Q: The target is an ABM domain-containing protein with this sequence: MFTRIVKMQFRQEELESFLSNFEEVKEKIRNFPGCRFLELYRDKNNETIFFTYSRWEDEADLEKYRNSPLFKKVWSQTKPMFSKRAEAWSVDTLLCLQ
The starting binder is an antibody Fv, numbered sequentially along each chain: VH: QVQLQESGPGLVKPSETLSLTCTVSGFPMTYFYYHWVRQAPGKGLEWLGVIFYGGERSYNTPFTSRLTISVDTSKNQFSLKLSSVTAADTAVYYCARGLKYSLSHWGQGTLVTVSS VL: EIVLTQSPDFQSVTPKEKVTITCRASQSVSTNLHWYQQKPDQSPKLLIKHAKTLESGIPSRFSGSGSGTDFTLTINSLEAEDAATYYCQQGYTSPVTFGQGTKLEIK

Predicted complex (target, then binder):
Amino acid sequence: MFTRIVKMQFRQEELESFLSNFEEVKEKIRNFPGCRFLELYRDKNNETIFFTYSRWEDEADLEKYRNSPLFKKVWSQTKPMFSKRAEAWSVDTLLCLQ
Amino acid sequence: QVQLQESGPGLVKPSETLSLTCTVSGFPMTYFYYHWVRQAPGKGLEWLGVIFYGGERSYNTPFTSRLTISVDTSKNQFSLKLSSVTAADTAVYYCARGLKYSLSHWGQGTLVTVSS
Amino acid sequence: EIVLTQSPDFQSVTPKEKVTITCRASQSVSTNLHWYQQKPDQSPKLLIKHAKTLESGIPSRFSGSGSGTDFTLTINSLEAEDAATYYCQQGYTSPVTFGQGTKLEIK
């Protein structure tokens, strides 16, 4: 189990289009084999900055998602909306406090 | 294209509760903030409060004891209840939607008169 | 609460002239200031968001400038249809507040 964090920054005029696209695909992503958790964040001060936070059983599951027709369609629609290159991290959880 | 429409009684007696509903169509309510703004006859715009689609809300200071804003995303609606109304609450009431606090979409407004 | 003071309260203007409306905030709102147009018996209409960003469908004769406490809405060549009341609004902190309005009339 590991965490995947993606940071995206959009042009101001693309925000509603991005949210509309995400609404259509969110359940398909969340239900992709090996995906255990999915959240979407928007920065409190800069509404053009969004994050996805997801958890996956293992790296092979994420790799299958990233090579899937679902991901290729989603990314081809989303990437042109960016104002800056997206960033992503695959991270281990070192500590979890409740 | 998202559309907003206010509905509710146009006449309310003093001391009673003003109750309005805004119906949101053309796009799901998710991700957005839903505002109530009013305008007394011949006066400027007064912000009443906002609700996030997930239910978090914020009210203008004078209204914190009288105002309730609620959302029901399954019905594509959000609502306003303003208790203990007086003639000073007579106004056109607008519902609006924004990504947050820039109000990009507005209903047509509904006049509510507080009178005996 | 952040008070927004507009100037002027009222202006009678000739078509094709440049019109400038100012909005002063009682404390900094960064760039979180928006402009609305309201014609008689109509809902407000968002013109400019985040001080300078023109809303989709708004004519390019409208522009906004400023940051911090001092903001300006400009109409570069006034048209008859621009006769309306204009409001600034800050979204920087709760409660959200509007300016008192600026009414433009055609001479």
What is the site like?

A: It is largely helical, with target L15, L19 and F22 among acidic E16 and E23. Target strands add L40 and R42, and loops add K44 and E47. Every structure and outcome here is a computed view of the interface, not a laboratory measurement.

Q: With the start as the reference, how does heavy-chain Y31W affect affinity?

A: Predicted affinity decreases. This CDR-H1 tyrosine lies against target L19 and E23 and hydrogen-bonds to E23. With tryptophan, the binder has no reliable placement, perhaps because the double ring is too bulky.

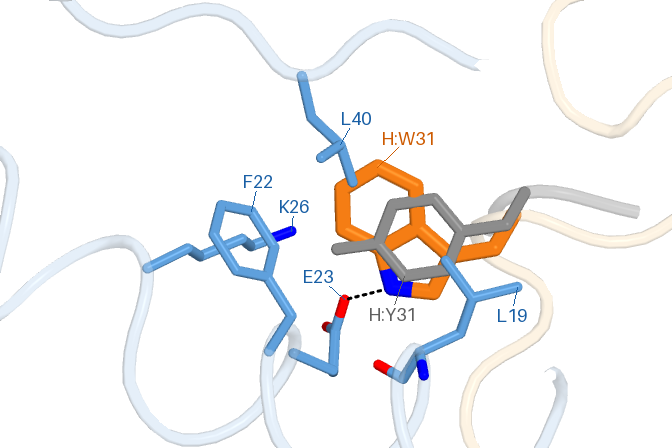
Heavy-chain Y31W, old side chain gray and new orange, with target L19, F22, E23, K26 and L40 in blue. The close-ups each come from a single predicted structure, whose polar contacts are dashed; the discussion ignores those that don't recur across predictions.

Q: Should I expect heavy-chain L99R to leave binding intact, or change it?

A: Expect a large change for the worse. In CDR-H3, L99 nestles against target L15, and a backbone hydrogen bond links it to target R42. Arginine leaves the complex uncertain, plausibly because a long, charged side chain suits that nonpolar contact poorly.

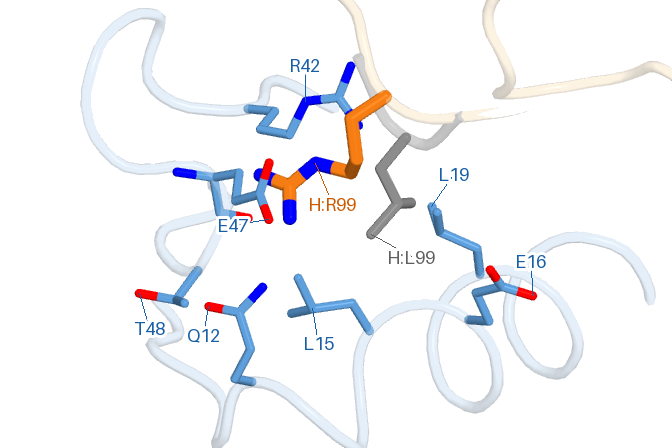
Heavy-chain L99R overlaid on the reference pose, with target residues including L15 and R42.

Q: Would heavy-chain Y31H/Y33F destabilise the complex?

A: Yes, severely, in the prediction. Histidine puts a smaller, more polar ring where tyrosine meets target L19 and E23, while Y33, which only grazes target R42, loses its hydroxyl. No dependable arrangement emerges, and neither substitution can be blamed alone.

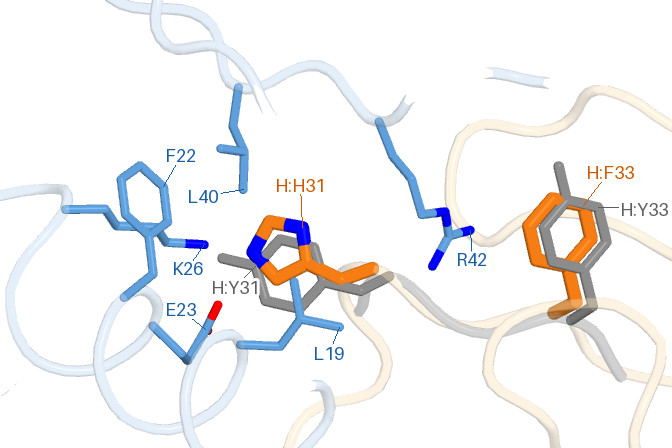
Heavy-chain Y31H/Y33F, with target residues including L19, E23 and R42.

Q: Does light-chain T53I make this a better binder?

A: Yes, it is predicted to. Threonine in CDR-L2 just brushes target Q12, whereas isoleucine rests against it, probably because its larger nonpolar surface covers more of the glutamine. This variant becomes the reference.

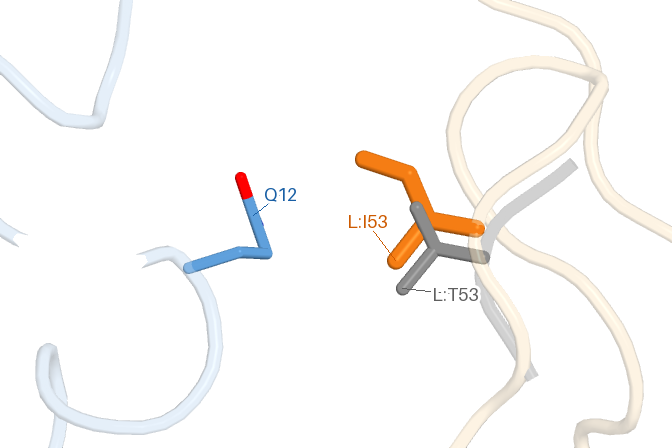
Light-chain T53I beside target Q12.

Q: Would heavy-chain T30Y be a gain or a loss for binding?

A: A predicted loss. Threonine sits against target E23 and hydrogen-bonds to it, but tyrosine only skims target K26. Light-chain K49 also loses contact with target Q12. The short side chain seems better at placing a hydroxyl by the carboxylate.

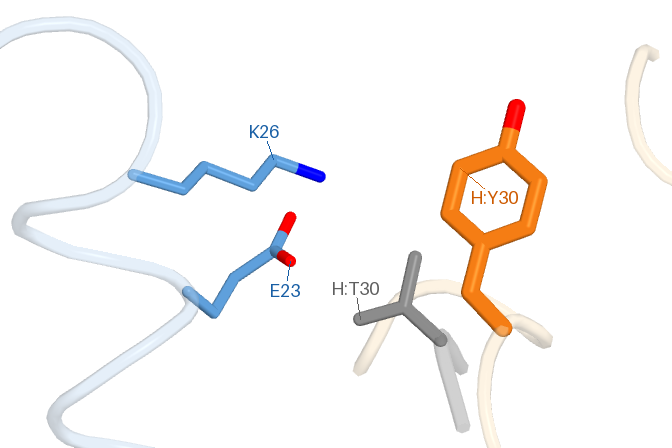
Heavy-chain T30Y with target E23 and K26.

Q: Is light-chain K52T favourable for binding?

A: It is predicted to be about neutral. Neither residue at this CDR-L2 position keeps a consistent contact with the target, and the reference retains lysine.

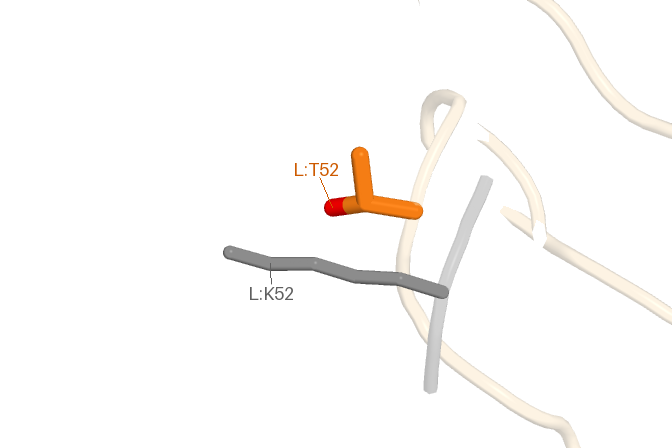
Light-chain K52T, with no target residue close enough to draw.

Q: What does heavy-chain Y33H do to affinity?

A: Computed affinity falls sharply, and the binder's placement becomes unreliable. The tyrosine's marginal contact with target R42 does not explain so large an effect. It may help shape the binding loops.

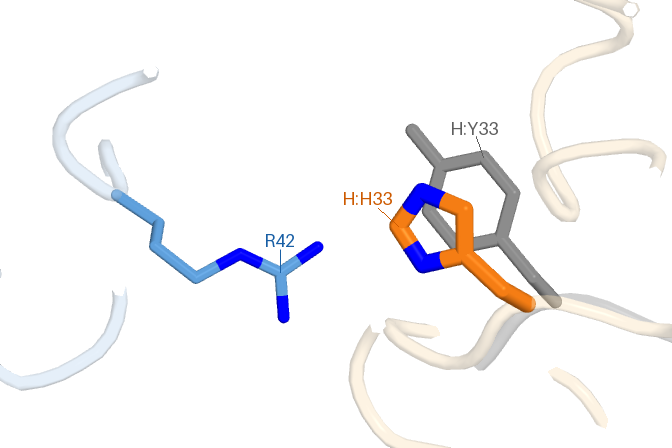
Heavy-chain Y33H near target R42.

Q: Does heavy-chain L99R/S104L leave binding intact?

A: No, modelled binding is much worse, with no trustworthy structure. The leucine against target L15 is replaced again, along with a serine at the fringe of target E16. L99R is very damaging alone, so it could account for this without S104L.

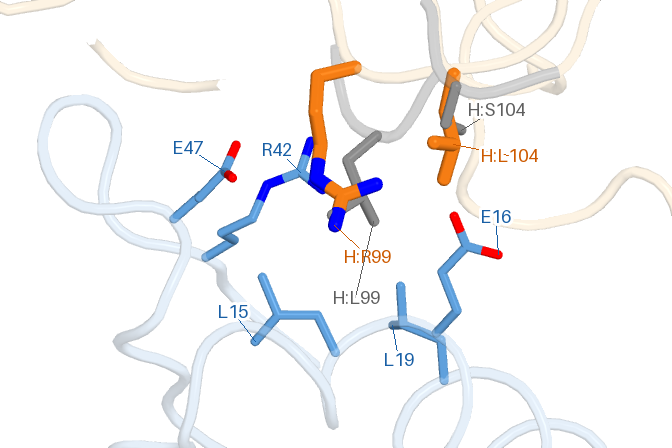
Heavy-chain L99R/S104L overlaid on the reference pose, with target residues including L15, E16 and R42.

Q: Would you expect heavy-chain Y31E to destabilise the complex?

A: Yes, strong destabilisation is expected, and the geometry is left in doubt. Glutamate removes the ring that meets target L19 and would bring a negative charge toward target E23, which probably repels it.

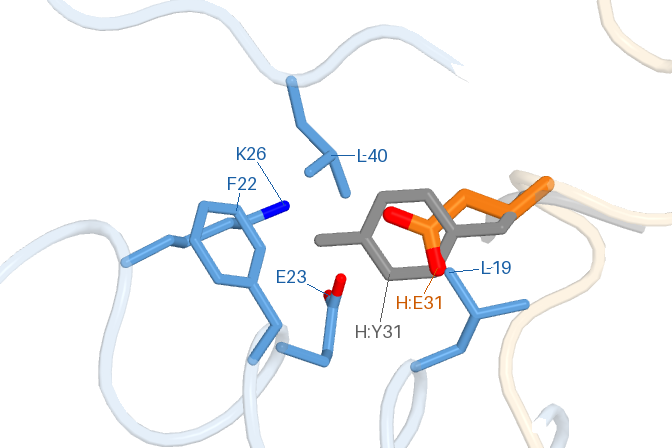
Heavy-chain Y31E with target L19, F22, E23, K26 and L40.

Q: Does heavy-chain F32R improve the binder?

A: No, it is predicted to be far worse. The CDR-H1 phenylalanine leans on target E16, and arginine yields no clear binding mode. Although arginine could pair with glutamate, the ring's shape apparently matters more than an opposite charge.

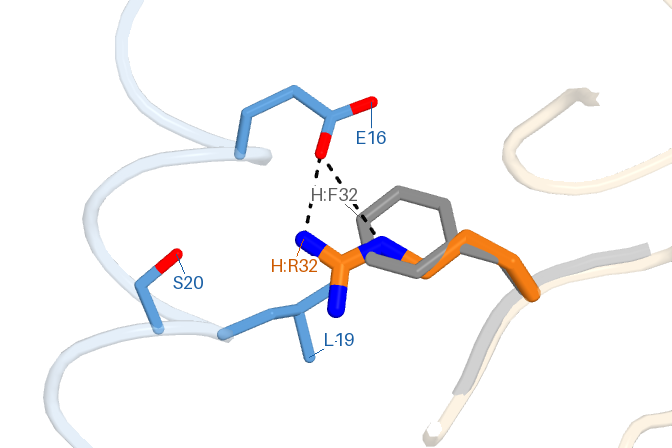
Heavy-chain F32R with target E16, L19 and S20.

Q: Is heavy-chain F32P a gain or a loss?

A: A large predicted loss, with the complex poorly defined. Proline removes the aromatic surface facing target E16 and restricts the backbone, which may distort CDR-H1.

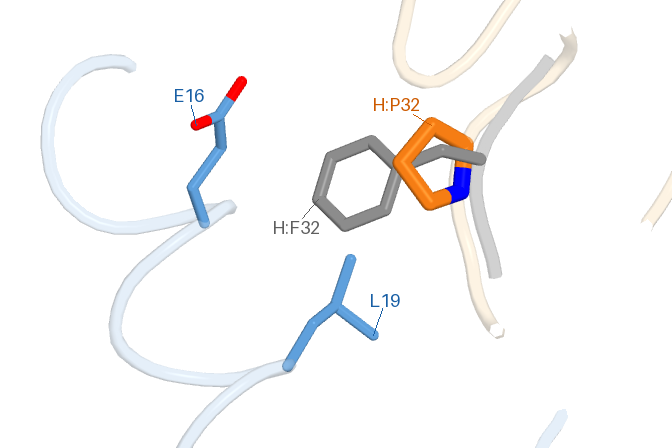
Heavy-chain F32P with target E16 and L19.

Q: Could you say whether light-chain H50P is favourable?

A: It is computed to be very unfavourable. This CDR-L2 histidine lies against target E47 and hydrogen-bonds to it. Proline cannot donate that bond and may bend the loop, either of which could explain why the binder finds no settled position.

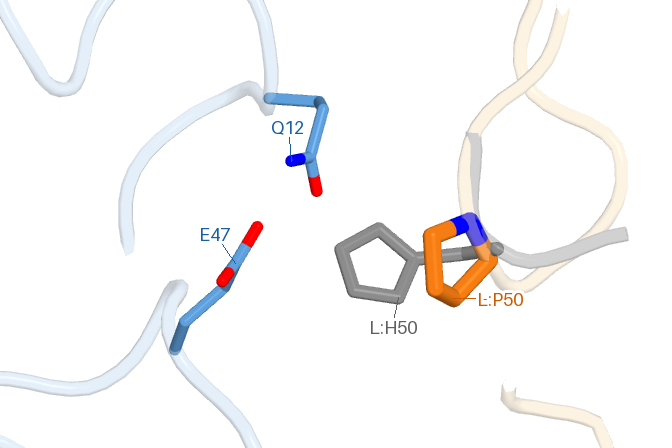
Light-chain H50P overlaid on the reference pose, with target Q12 and E47.

Q: How does heavy-chain F32K/R97Q affect affinity?

A: Predicted affinity drops steeply, and the new contacts are uncertain. Both original residues engage target E16, F32 through its ring and R97 through a salt bridge from CDR-H3. Losing both probably undermines that anchor, but their shares cannot be separated.

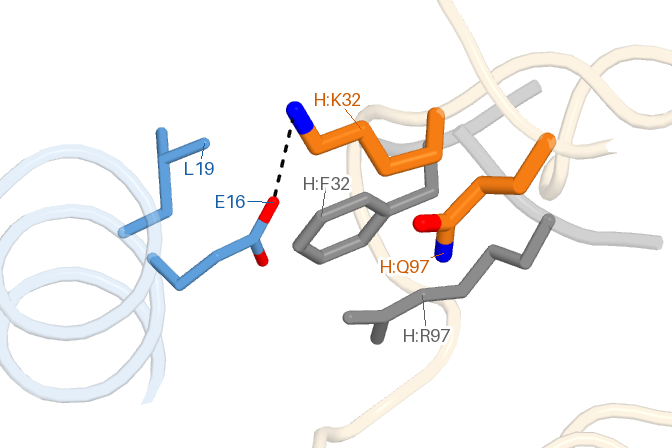
Heavy-chain F32K/R97Q with target E16 and L19.

Q: Should heavy-chain L99H with light-chain K49Q change binding?

A: Yes, much for the worse in the prediction, leaving no reliable arrangement. A polar ring replaces the leucine against target L15, and glutamine replaces a framework lysine that contacts target Q12. Either could contribute.

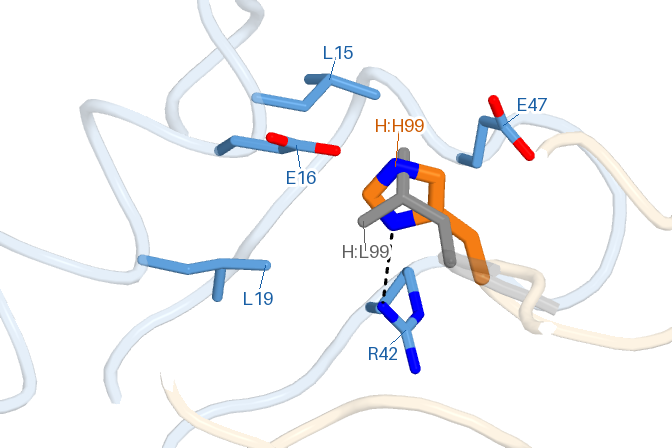
Heavy-chain L99H, with target residues including L15 and R42.

Q: Would light-chain K52T/E55Q destabilise the complex?

A: No, it is predicted to stabilise it, and this variant becomes the reference. Neither position contacts the target consistently, before or after. Elsewhere, light-chain K49 gains a salt bridge to target E47, and heavy-chain Y31 reaches target F22. Since K52T alone is neutral, E55Q is the likelier cause. Removing its charge may free K49 to pair with the target.

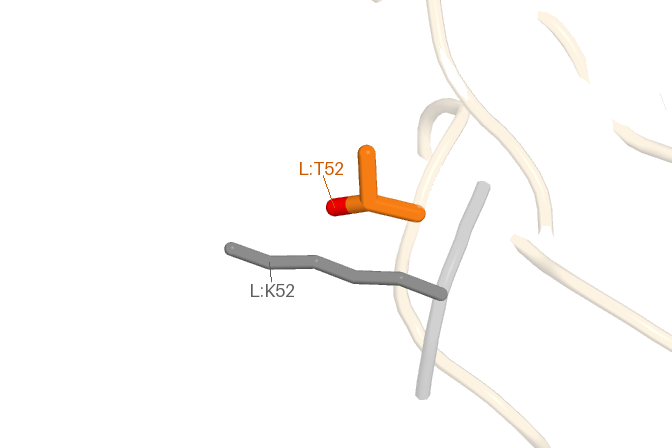
Light-chain K52T, with no target residue near enough to show.

Q: Does light-chain T31D make a better binder?

A: Yes, according to the prediction, and it joins the reference. The contacts do not explain why: neither residue at this CDR-L1 position steadily meets the target, and heavy-chain T30 loses its close fit against target E23.

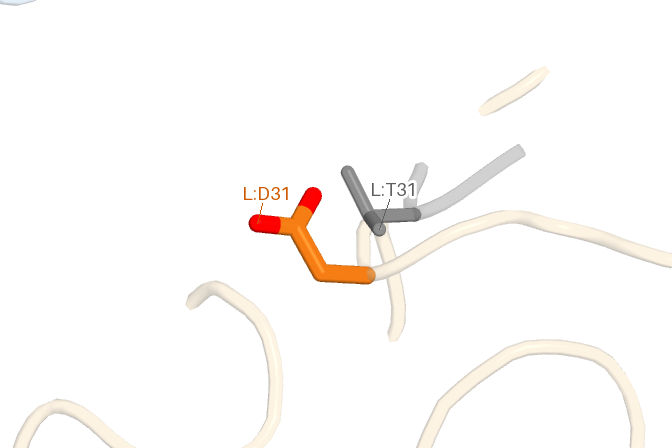
Light-chain T31D, with no target residue within drawing range.

Q: Would heavy-chain Y31F/F32Y be a gain or a loss?

A: A predicted gain, and both substitutions enter the reference. F31 keeps the contacts with target L19, F22, E23 and L40 but gives up the hydrogen bond to E23. Y32 keeps those with target E16 and L19, and heavy-chain T30 settles back against E23. Phenylalanine may suit the largely nonpolar patch better, though neither substitution is tested alone.

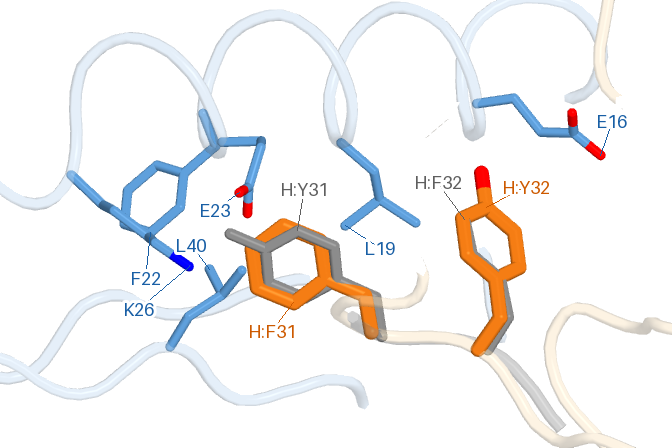
Heavy-chain Y31F/F32Y with target E16, L19, F22, E23, K26 and L40.

Q: Is heavy-chain F31V a favourable change?

A: No, it is predicted to be highly unfavourable. Valine keeps contact with target L19 but loses F22, E23 and L40, apparently being too short to span the patch. Heavy-chain F27 gains contact with target E23, and heavy-chain S104 hydrogen-bonds to target E16, but these do not compensate.

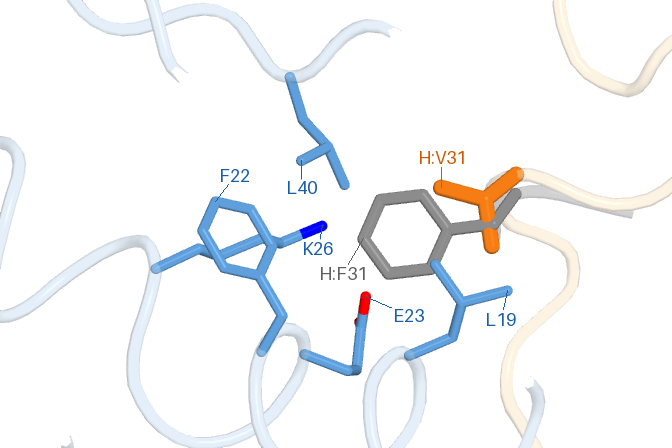
Heavy-chain F31V with target L19, F22, E23, K26 and L40.

Q: Which variant is best overall?

A: The one carrying heavy-chain Y31F/F32Y and light-chain T31D/K52T/T53I/E55Q. It is predicted to bind far better than the start, with a confidently modelled interface. Its sequence is: VH: QVQLQESGPGLVKPSETLSLTCTVSGFPMTFYYYHWVRQAPGKGLEWLGVIFYGGERSYNTPFTSRLTISVDTSKNQFSLKLSSVTAADTAVYYCARGLKYSLSHWGQGTLVTVSS VL: EIVLTQSPDFQSVTPKEKVTITCRASQSVSDNLHWYQQKPDQSPKLLIKHATILQSGIPSRFSGSGSGTDFTLTINSLEAEDAATYYCQQGYTSPVTFGQGTKLEIK

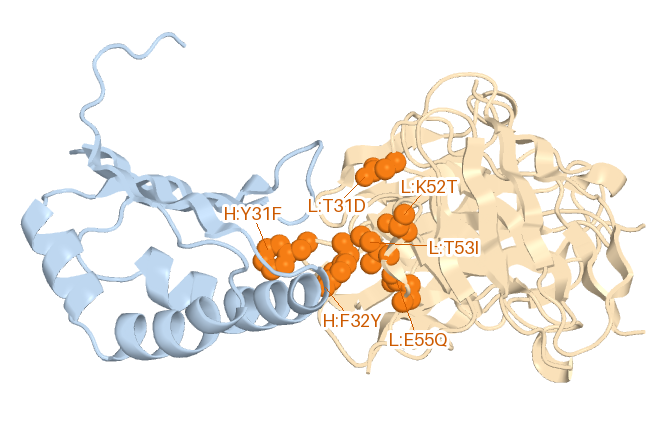
The final complex, target pale blue and binder pale orange, with side chains that differ from the start as orange spheres.

Q: What does this target want from a binder?

A: On the heavy chain, the predictions favour a six-membered aromatic ring at 31, spanning target L19, F22, E23 and L40, and another at 32, against target E16 and L19. F31 with Y32 is the best pairing tried. They also favour keeping heavy-chain T30 for its hydrogen bond to target E23, R97 for its salt bridge to target E16, nonpolar L99 against target L15, and Y33 despite its slight contact.

On the light chain, they favour K49 and H50 as partners for target E47, and isoleucine at 53 against target Q12. Light-chain T31D and K52T/E55Q appear to help indirectly.

They disfavour small, acidic or oversized residues at heavy-chain 31, tyrosine at heavy-chain 30, and proline at heavy-chain 32 or light-chain 50. Even with glutamates in the site, positive charge is predicted to be a poor trade for the close fit at heavy-chain 32 and 99.